A tyrosine on a β-strand of the target, with a leucine on a nearby strand, lay in the middle of the site covered by an 88-residue minibinder. The target was a bacterial sortilin N-terminal domain-containing protein, possibly just one domain of it.

Target sequence: MLKLYSVATALAVAVSLATGPASAAQDKHAPSAPDKHGSAAAGQGKQSFEHVHALAVTADGRTLFLGAHTGLFRSEDGGRAWQPVALPSKDPHVDVMAATAHPEDALTVYVATHEAGVFKTTDGGNTWHAASAGLAGADVHGLAIDPREPQKLHAAVRDKGEGIYRTVDGGAKWVRVDDGPGGEVKVLSSVNISTGMGGIFLYAGTAEGLQRNPDCF

Starting binder: MGWDPIPYKPVTPERVKKLSPRDREIIENALALVLDEDNSEEEAEFALEIALALLEDMKENGASYTVSQASQIIAKPVLDMLEELAEQ

The predicted pose of the binder on its target:
């Protein structure tokens, strides 16, 4: 069973807000839980990943993927140990900006990168393949998978070729469908909410805050 | 266009106390993925504000999700927006 971040730490935050600011001390040495700032090296104790951009959990809850400016990492023990994962990119230092897992197939994960586009695994992260055909740029900062139709994904491309792209074939081909919310998109998610247009809602985190689109592309 | 801002609401003790056990588990799991002991009280409050805004928007629009799905959907924007706050 996957162990999530410490429930005691999350409860301390919730209790602190319920009783007022600063009333509950944050424990700087809280019990072991995955630390999003952890290092790439396998180890004991606390580790720190600077500039973590992406988190994904596989459908069976067993595998975590973490994307950082230094690359992609995988954990099969609830984030206690992390192993680097090589992407088939010309640049060995690929900045991974987003990751999303297939909602039912624990072996399928997508990642998006600052300079190398989108990659896909169908074997649990052991091998990866480019999945960028149709993207007009390689600087991809957001990925969202449709939980009802998981061959449908959206990608947020920044700078060259800027826009929202959609695949309906699991990343084999992308088509630009929208200009995007404006401003820099940091994250793109989708949820299973009907829009009346046959799509689902997309949520974008931007420098201007949270935004929502009904996916009426 | 068609992108609409999601309004944030103040986090209050009453709002937190009214969370169902399921909604509390979703929020706690999402925050556990993005917060650690090095985050400030301000960052923790911001993360909770964003997480509640997302969960409430999903519920108000009739979303269907497991606890794990909702936690992951919420954690991603919270993580990125905490990083944006730290850069300012």
């Amino acid at each position: 069973m996957l162990k999530l971040y410490s429930v005691a730490t999350a409860l301390a935050v919730a209790v602190s807000l319920a009783t007022g600011p600063a009333s509950a001390a944050q424990d700087k040495h809280a019990p072991s839980a995955p630390d999003k700032h952890g290092s790439a090296a396998a180890g004991q104790g606390k580790q720190s990943f600077e500039h973590v951009h992406a988190l994904a959990v596989t459908a069976d809850g067993r595998t975590l993927f973490l994307g950082a400016h230094t690359g992609l990492f995988r954990s099969e023990d609830g984030g206690r140990a992390w192993q680097p994962v090589a992407l088939p990119s010309k640049d060995p230092h690929v900045d991974v900006m987003a990751a999303t897992a297939h909602p039912e197939d624990a072996l399928t994960v997508y990642v998006a990168t600052h300079e190398a586009g989108v990659f896909k695994t169908t074997d649990g992260g052991n091998t990866w393949h480019a999945a960028s055909a149709g993207l007009a740029g390689a600087d991809v900062h957001g990925l969202a998978i449709d939980p009802r139709e998981p061959q449908k994904l959206h990608a947020a491309v920044r700078d060259k070729g800027e826009g929202i792209y959609r695949t309906v074939d699991g990343g084999a081909k992308w088509v630009r469908v929208d200009d995007g919310p404006g401003g820099e998109v940091k994250v793109l998610s989708s949820v299973n909410i009907s829009t009346g247009m046959g799509g689902i809602f997309l949520y974008a985190g931007t420098a201007e805050g949270l935004q929502r689109n009904p996916d009426c592309f | 266009m068609g992108w609409d801002p999601i309004p944030y609401k103040p986090v209050t003790p009453e709002r937190v106390k009214k969370l169902s056990p399921r909604d509390r588990e979703i929020i706690e799991n999402a925050l556990a993925l993005v917060l650690d002991e090095d985050n400030s009280e301000e960052e923790a409050e911001f993360a909770l504000e964003i997480a509640l805004a997302l969960l409430e928007d999903m519920k108000e629009n009739g979303a269907s999700y497991t606890v794990s799905q909702a936690s992951q959907i919420i954690a991603k924007p919270v993580l990125d927006m905490l990083e944006e706050l730290a850069e300012q």

All structures and binding effects described here were computed, and none was measured.

In the starting model, binder helix 3 lay against those two target residues, Tyr203 and Leu210. The binder's N-terminal loop ran along target residues 210 to 213, and helix 4 crossed neighboring strands. Each variant was made from the best binder so far, called the reference, and compared with it.

## Glu41 to Leu

Glu41, in binder helix 3, had no lasting contact with the target. Changing it to Leu was computed to be unfavorable. The variant could not be placed reliably, and the contacts offered no explanation.

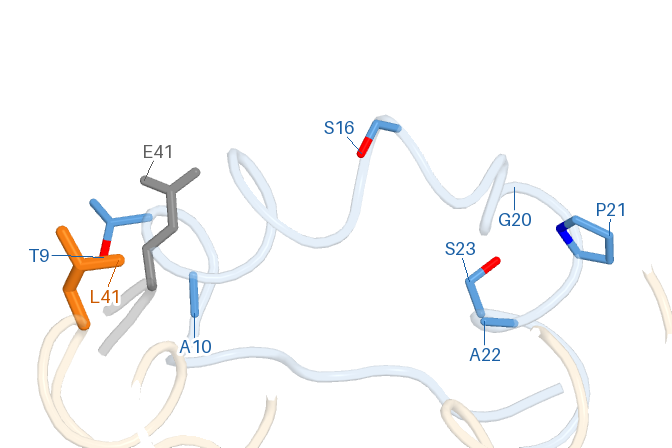
Glu41 to Leu, with the old side chain gray, the new one orange and target residues including Thr9, Ser16 and Pro21 blue. Dashes in these pictures mark polar contacts in a single prediction; the discussion ignores those that don't recur across predictions.

## Val11 to Asn

Val11, a binder loop residue without a steady target partner, became Asn. Predicted affinity was lower, and the binding position was uncertain. The valine may have supported the binder's own structure.

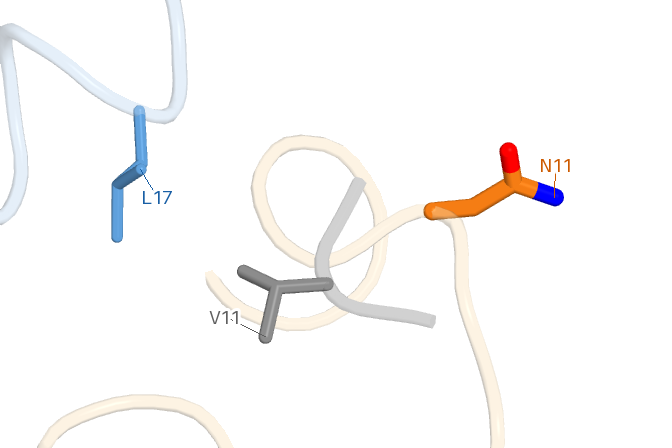
Val11 to Asn near target Leu17, with the variant laid onto the reference's pose.

## Ser64 to Glu

Binder Ser64, in the loop between helices 3 and 4, only grazed target Asn192. The edit to Glu was favored by the calculation and carried forward. Glu64 also just grazed Asn192, while binder Asp36 gained contact with target Ser6. These small changes did not clearly explain the gain.

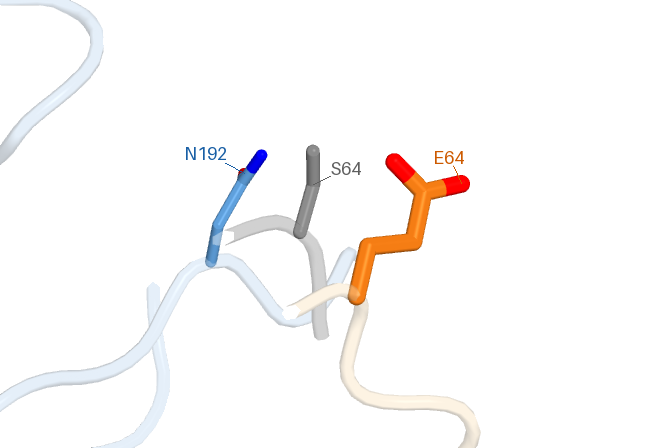
Ser64 to Glu beside target Asn192.

## Asp38 to Ala, Asp57 to Glu, Ala63 to Val

Of the three binder residues replaced, Asp57 in helix 3 was the most connected, with a hydrogen bond to target Tyr203 and a salt bridge to target Arg212. In the loops, Ala63 touched target Ile193 and Asp38 had no regular partner. The variant scored far below the reference and gave no dependable pose. The longer glutamate may have misaligned the polar contacts, although no edit was tested alone.

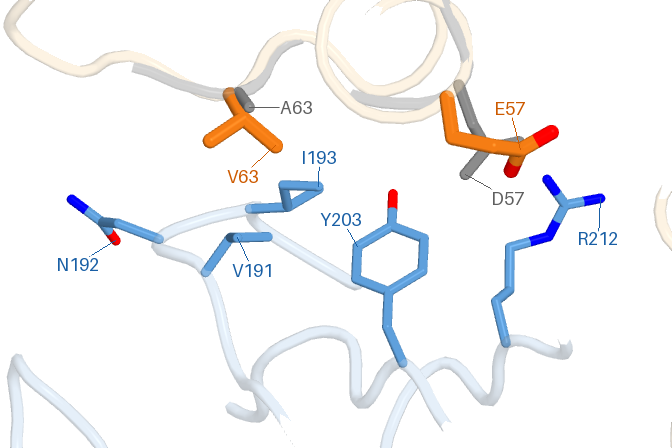
Asp57 to Glu and Ala63 to Val, laid onto the reference's pose near target Ile193, Tyr203 and Arg212.

## Ala53 to Glu

Ala53 in binder helix 3 lightly touched target Leu210. Glu here was predicted to diminish binding. It kept that marginal contact, but the binder shifted, separating its Tyr8 from target Leu210 and its Ile6 from target Gln211. A larger, charged group probably fitted poorly beside the leucine.

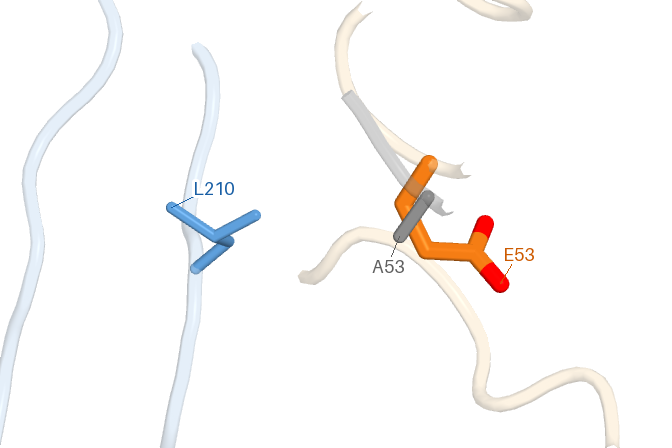
Ala53 to Glu beside target Leu210.

## Ile6 to Thr, Asn39 to Gly, Leu54 to Arg

Binder Ile6, in the N-terminal loop, and Leu54, in helix 3, both rested against target Tyr203 and Leu210. Ile6 also shared a backbone hydrogen bond with Leu210, whereas loop residue Asn39 made no steady contact. With all three edited, predicted affinity was far lower, and no reliable complex emerged. Putting polar groups into a hydrophobic cluster was a plausible cause, though the individual effects could not be separated.

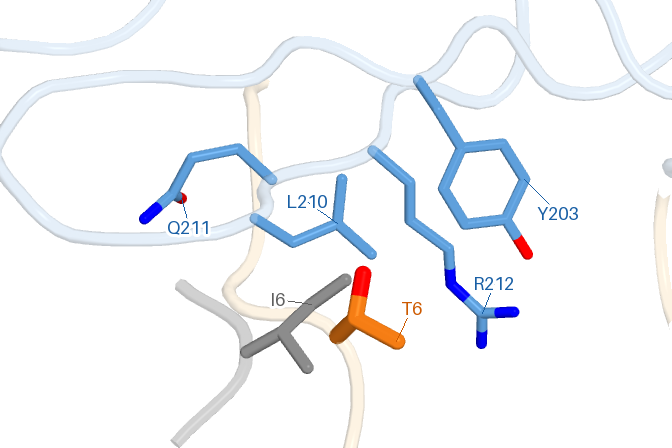
Ile6 to Thr with target Tyr203, Leu210, Gln211 and Arg212.

## Trp3 to Phe

Trp3, in the binder's N-terminal loop, occupied a pocket lined by target residues including Ile164, Pro181, Leu202 and Ala204, and hydrogen-bonded to target Asp178. Phe was disfavored by the calculation. It touched the same lining in a shifted pose but lost the hydrogen bond. Phenylalanine is smaller and lacks the indole NH, so the pocket appeared to reward more than an aromatic ring alone.

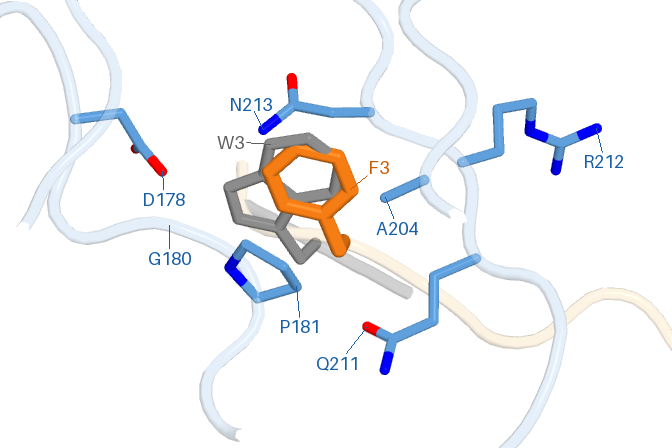
Trp3 to Phe among target residues including Asp178, Pro181 and Ala204.

## Pro77 to His

Pro77 sat within binder helix 4, against target Val187. His at this position was predicted to boost binding greatly, and the variant became the reference.

His77 kept the Val187 contact, reached target Tyr203, Ala204 and Leu210, and hydrogen-bonded to target Ser189. The pose shifted, and binder Glu64 formed a salt bridge with target Arg148. The imidazole probably filled unused space while pairing with the serine hydroxyl. Removing proline, which cannot donate a backbone hydrogen bond, may also have steadied the helix.

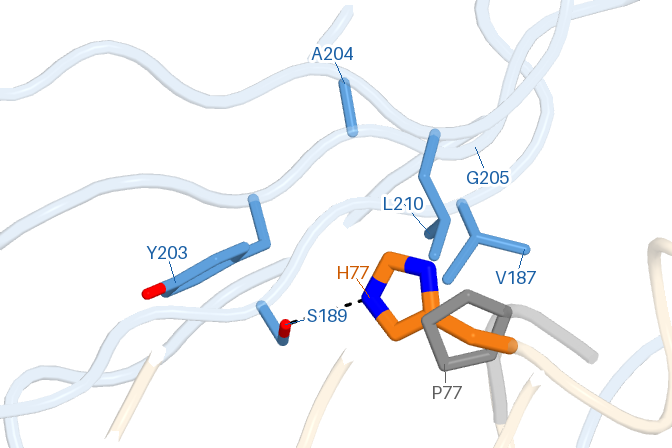
Pro77 to His with target residues including Val187, Ser189, Tyr203 and Leu210.

## Asp4 to Thr

Binder loop residue Asp4 made a backbone-to-backbone hydrogen bond with target Arg212. Thr left predicted affinity about the same and was not kept. The bond survived a shift in pose, and binder Gly62 gained hydrogen bonding to target Ser194. A contact made through the main chain presumably depended little on the side chain.

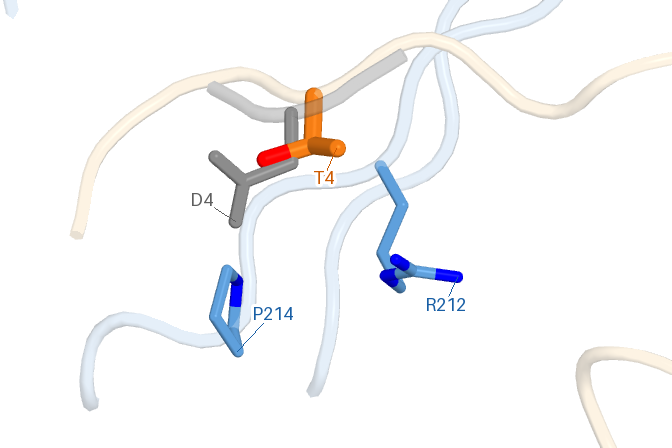
Asp4 to Thr near target Arg212 and Pro214.

## Met81 to Glu

In the current reference, Met81 of binder helix 4 had no persistent target contact. Replacing it with Glu was computed to be roughly neutral, so Met stayed. Glu81 merely brushed target Gly209 and Leu210, perhaps leaving its charge in water.

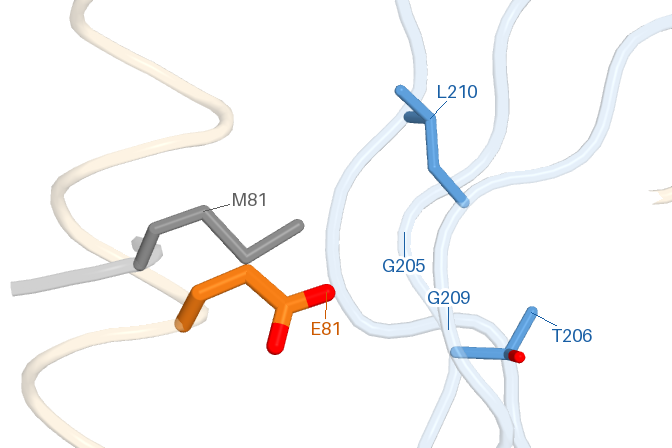
Met81 to Glu near target Gly205, Thr206, Gly209 and Leu210.

## Asp57 to Phe

Binder Asp57, still linked to target Tyr203 and Arg212, was now changed on its own. The calculation strongly disfavored Phe and could not settle on a pose. A bulky nonpolar ring can supply neither the hydrogen bond nor the salt bridge. Together with the earlier variant containing Glu57, this suggested a need for a short carboxylate, though the evidence on length was indirect.

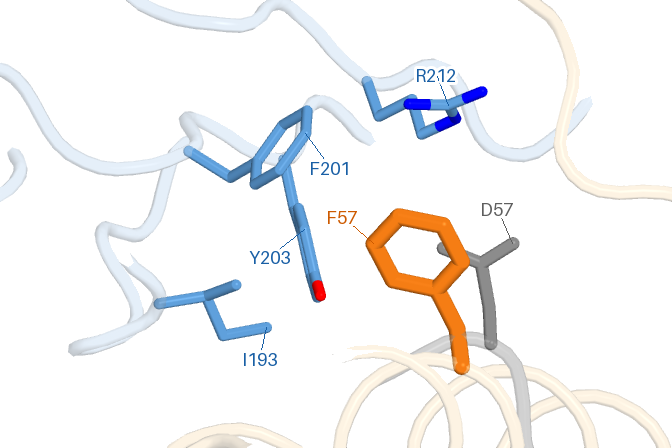
Asp57 to Phe with target Ile193, Phe201, Tyr203 and Arg212.

## Ile73 to His

Ile73, one helical turn from His77 in the binder, lay against target Ser189 and Val191. The His variant scored far below the reference. His73 hydrogen-bonded to Ser189 and reached target Tyr203, but the binder moved: its Ala63 and Tyr65 left Val191, and its Glu64 lost the salt bridge. Burying a second polar ring here may have cost more than the added contacts repaid.

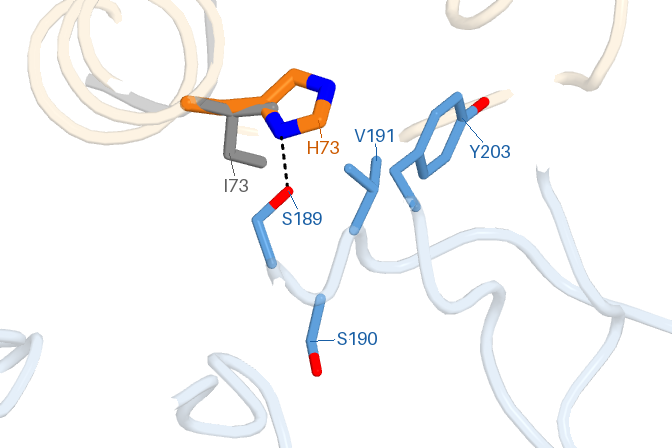
Ile73 to His with target Ser189, Ser190, Val191 and Tyr203.

## Leu35 to Glu, Ile50 to Val, Asp80 to Ala

Binder loop residue Leu35 grazed target Ala10, Ile50 in helix 3 grazed target Leu210, and Asp80 in helix 4 lay against target Lys186 and Val187. Predicted affinity was higher with the three edits, and all were carried forward.

Glu35 skimmed target Ser6, Val50 sat more firmly against Leu210, and Ala80 kept both neighbors. Binder Met81 also settled against target Gly205 and Thr206. Smaller side chains at 50 and 80 may have allowed a closer fit, but no single edit could be credited.

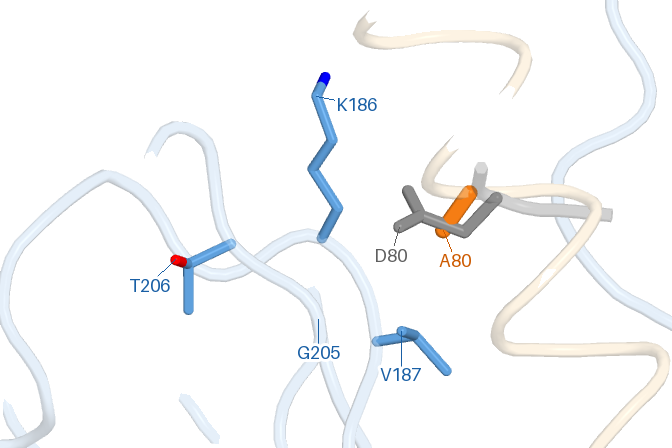
Asp80 to Ala with target Lys186, Val187, Gly205 and Thr206.

## Trp3 to Arg, Ile6 to Lys, Glu45 to Val

Before these edits, binder Trp3 filled its pocket, Ile6 covered target Tyr203 and Leu210, and Glu45 in helix 3 had no stable partner. The combination was computed to be unfavorable. Arg3 only brushed target Gln211, Lys6 kept just its backbone bond, and Val45 met target Leu17. The shifted binder also lost hydrogen bonds to the backbones of target Arg212 and Ala99. Lost hydrophobic packing along the loop was a likely contributor.

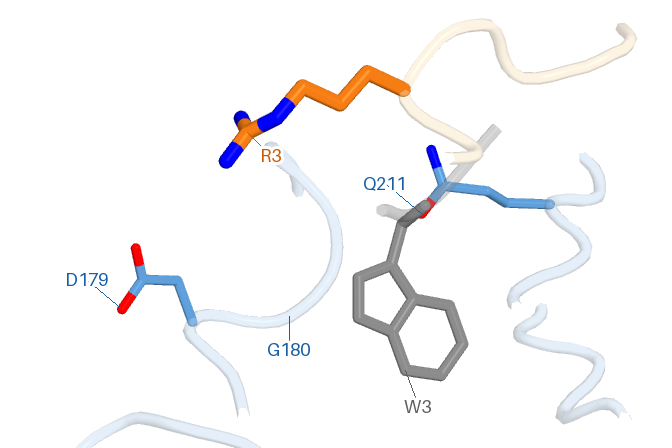
Trp3 to Arg near target Asp179, Gly180 and Gln211, with the old binder laid onto the new pose.

## Trp3 to Asp

Here the only edit replaced binder Trp3, the pocket residue bonded to target Asp178, with Asp. It was predicted to diminish binding. In a shifted pose, Asp3 hydrogen-bonded to target Asn213 and the backbone of target Gly182 but left most of the lining untouched. As with Phe and Arg, the replacement apparently could not match the indole's combination of bulk and hydrogen bonding.

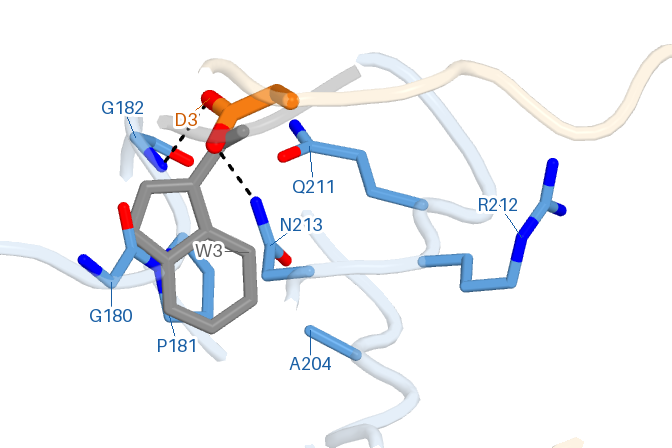
Trp3 to Asp with target residues including Gly182, Gln211 and Asn213.

## Glu28 to Asp

Glu28, in binder helix 2, made no sustained contact with the target. The Asp variant scored about level with the reference and was set aside. Asp28 had no steady partner either, consistent with a conservative change outside the interface.

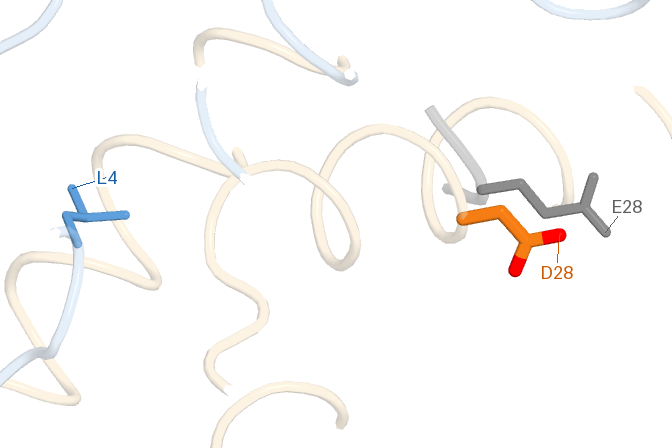
Glu28 to Asp with target Leu4.

## Leu31 to Ala, Glu35 to Arg, Glu64 to Leu

Binder Leu31 in helix 2 lacked a regular partner, and Glu35 skimmed target Ser6. Glu64 held a salt bridge to target Arg148 and hydrogen bonds to target Asn192 and Ser194. Editing all three left predicted affinity essentially unchanged, and the reference stood.

Ala31 met target Leu11, and Arg35 made only glancing contacts. Leu64 kept the backbone bond to Asn192 and lay along target residues 192 to 194. This packing, or the other edits, may have offset the lost salt bridge.

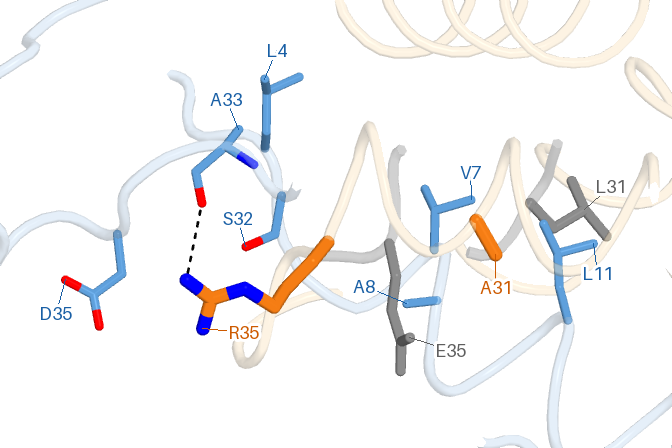
Glu35 to Arg and Leu31 to Ala near target residues including Ala8, Leu11 and Ala33.

## The best design and what the target favored

The best design carried Leu35 to Glu, Ile50 to Val, Ser64 to Glu, Pro77 to His and Asp80 to Ala. Its predicted affinity was far higher than the starting binder's, and its interface was modelled with confidence.

Final binder: MGWDPIPYKPVTPERVKKLSPRDREIIENALALVEDEDNSEEEAEFALEVALALLEDMKENGAEYTVSQASQIIAKHVLAMLEELAEQ

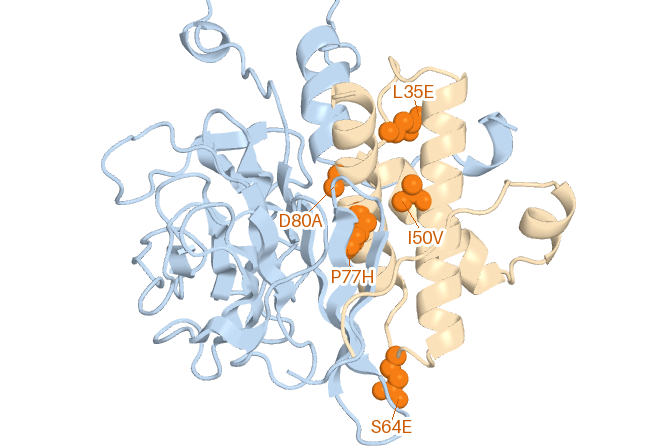
The final complex, with the target pale blue, the binder pale orange and side chains that differ from the start as orange spheres.

The predictions favored three binder anchors that combined packing with a polar bond. These were tryptophan at 3 in the pocket by target Asp178, aspartate at 57 against target Tyr203 and Arg212, and histidine at 77 bonded to target Ser189. Around them, the calculations preferred nonpolar side chains: alanine at 53, isoleucine at 73 and, judging from combined edits, isoleucine at 6 and leucine at 54. Binder Val50 and Ala80 were favored as a set with Glu35. Glutamate was preferred to serine at 64, although its salt bridge appeared replaceable.

Binder positions 4, 28 and 81 tolerated the edits tried. The predictions argued against proline at 77, against replacing Trp3 or Asp57, and against polar or charged groups in the hydrophobic cluster around target Tyr203 and Leu210 at positions 6, 53 and 54, or nearby at 73. A new hydrogen bond was not enough when the surrounding fit suffered, and even positions without target contacts, such as 11 and 41, could carry a predicted cost.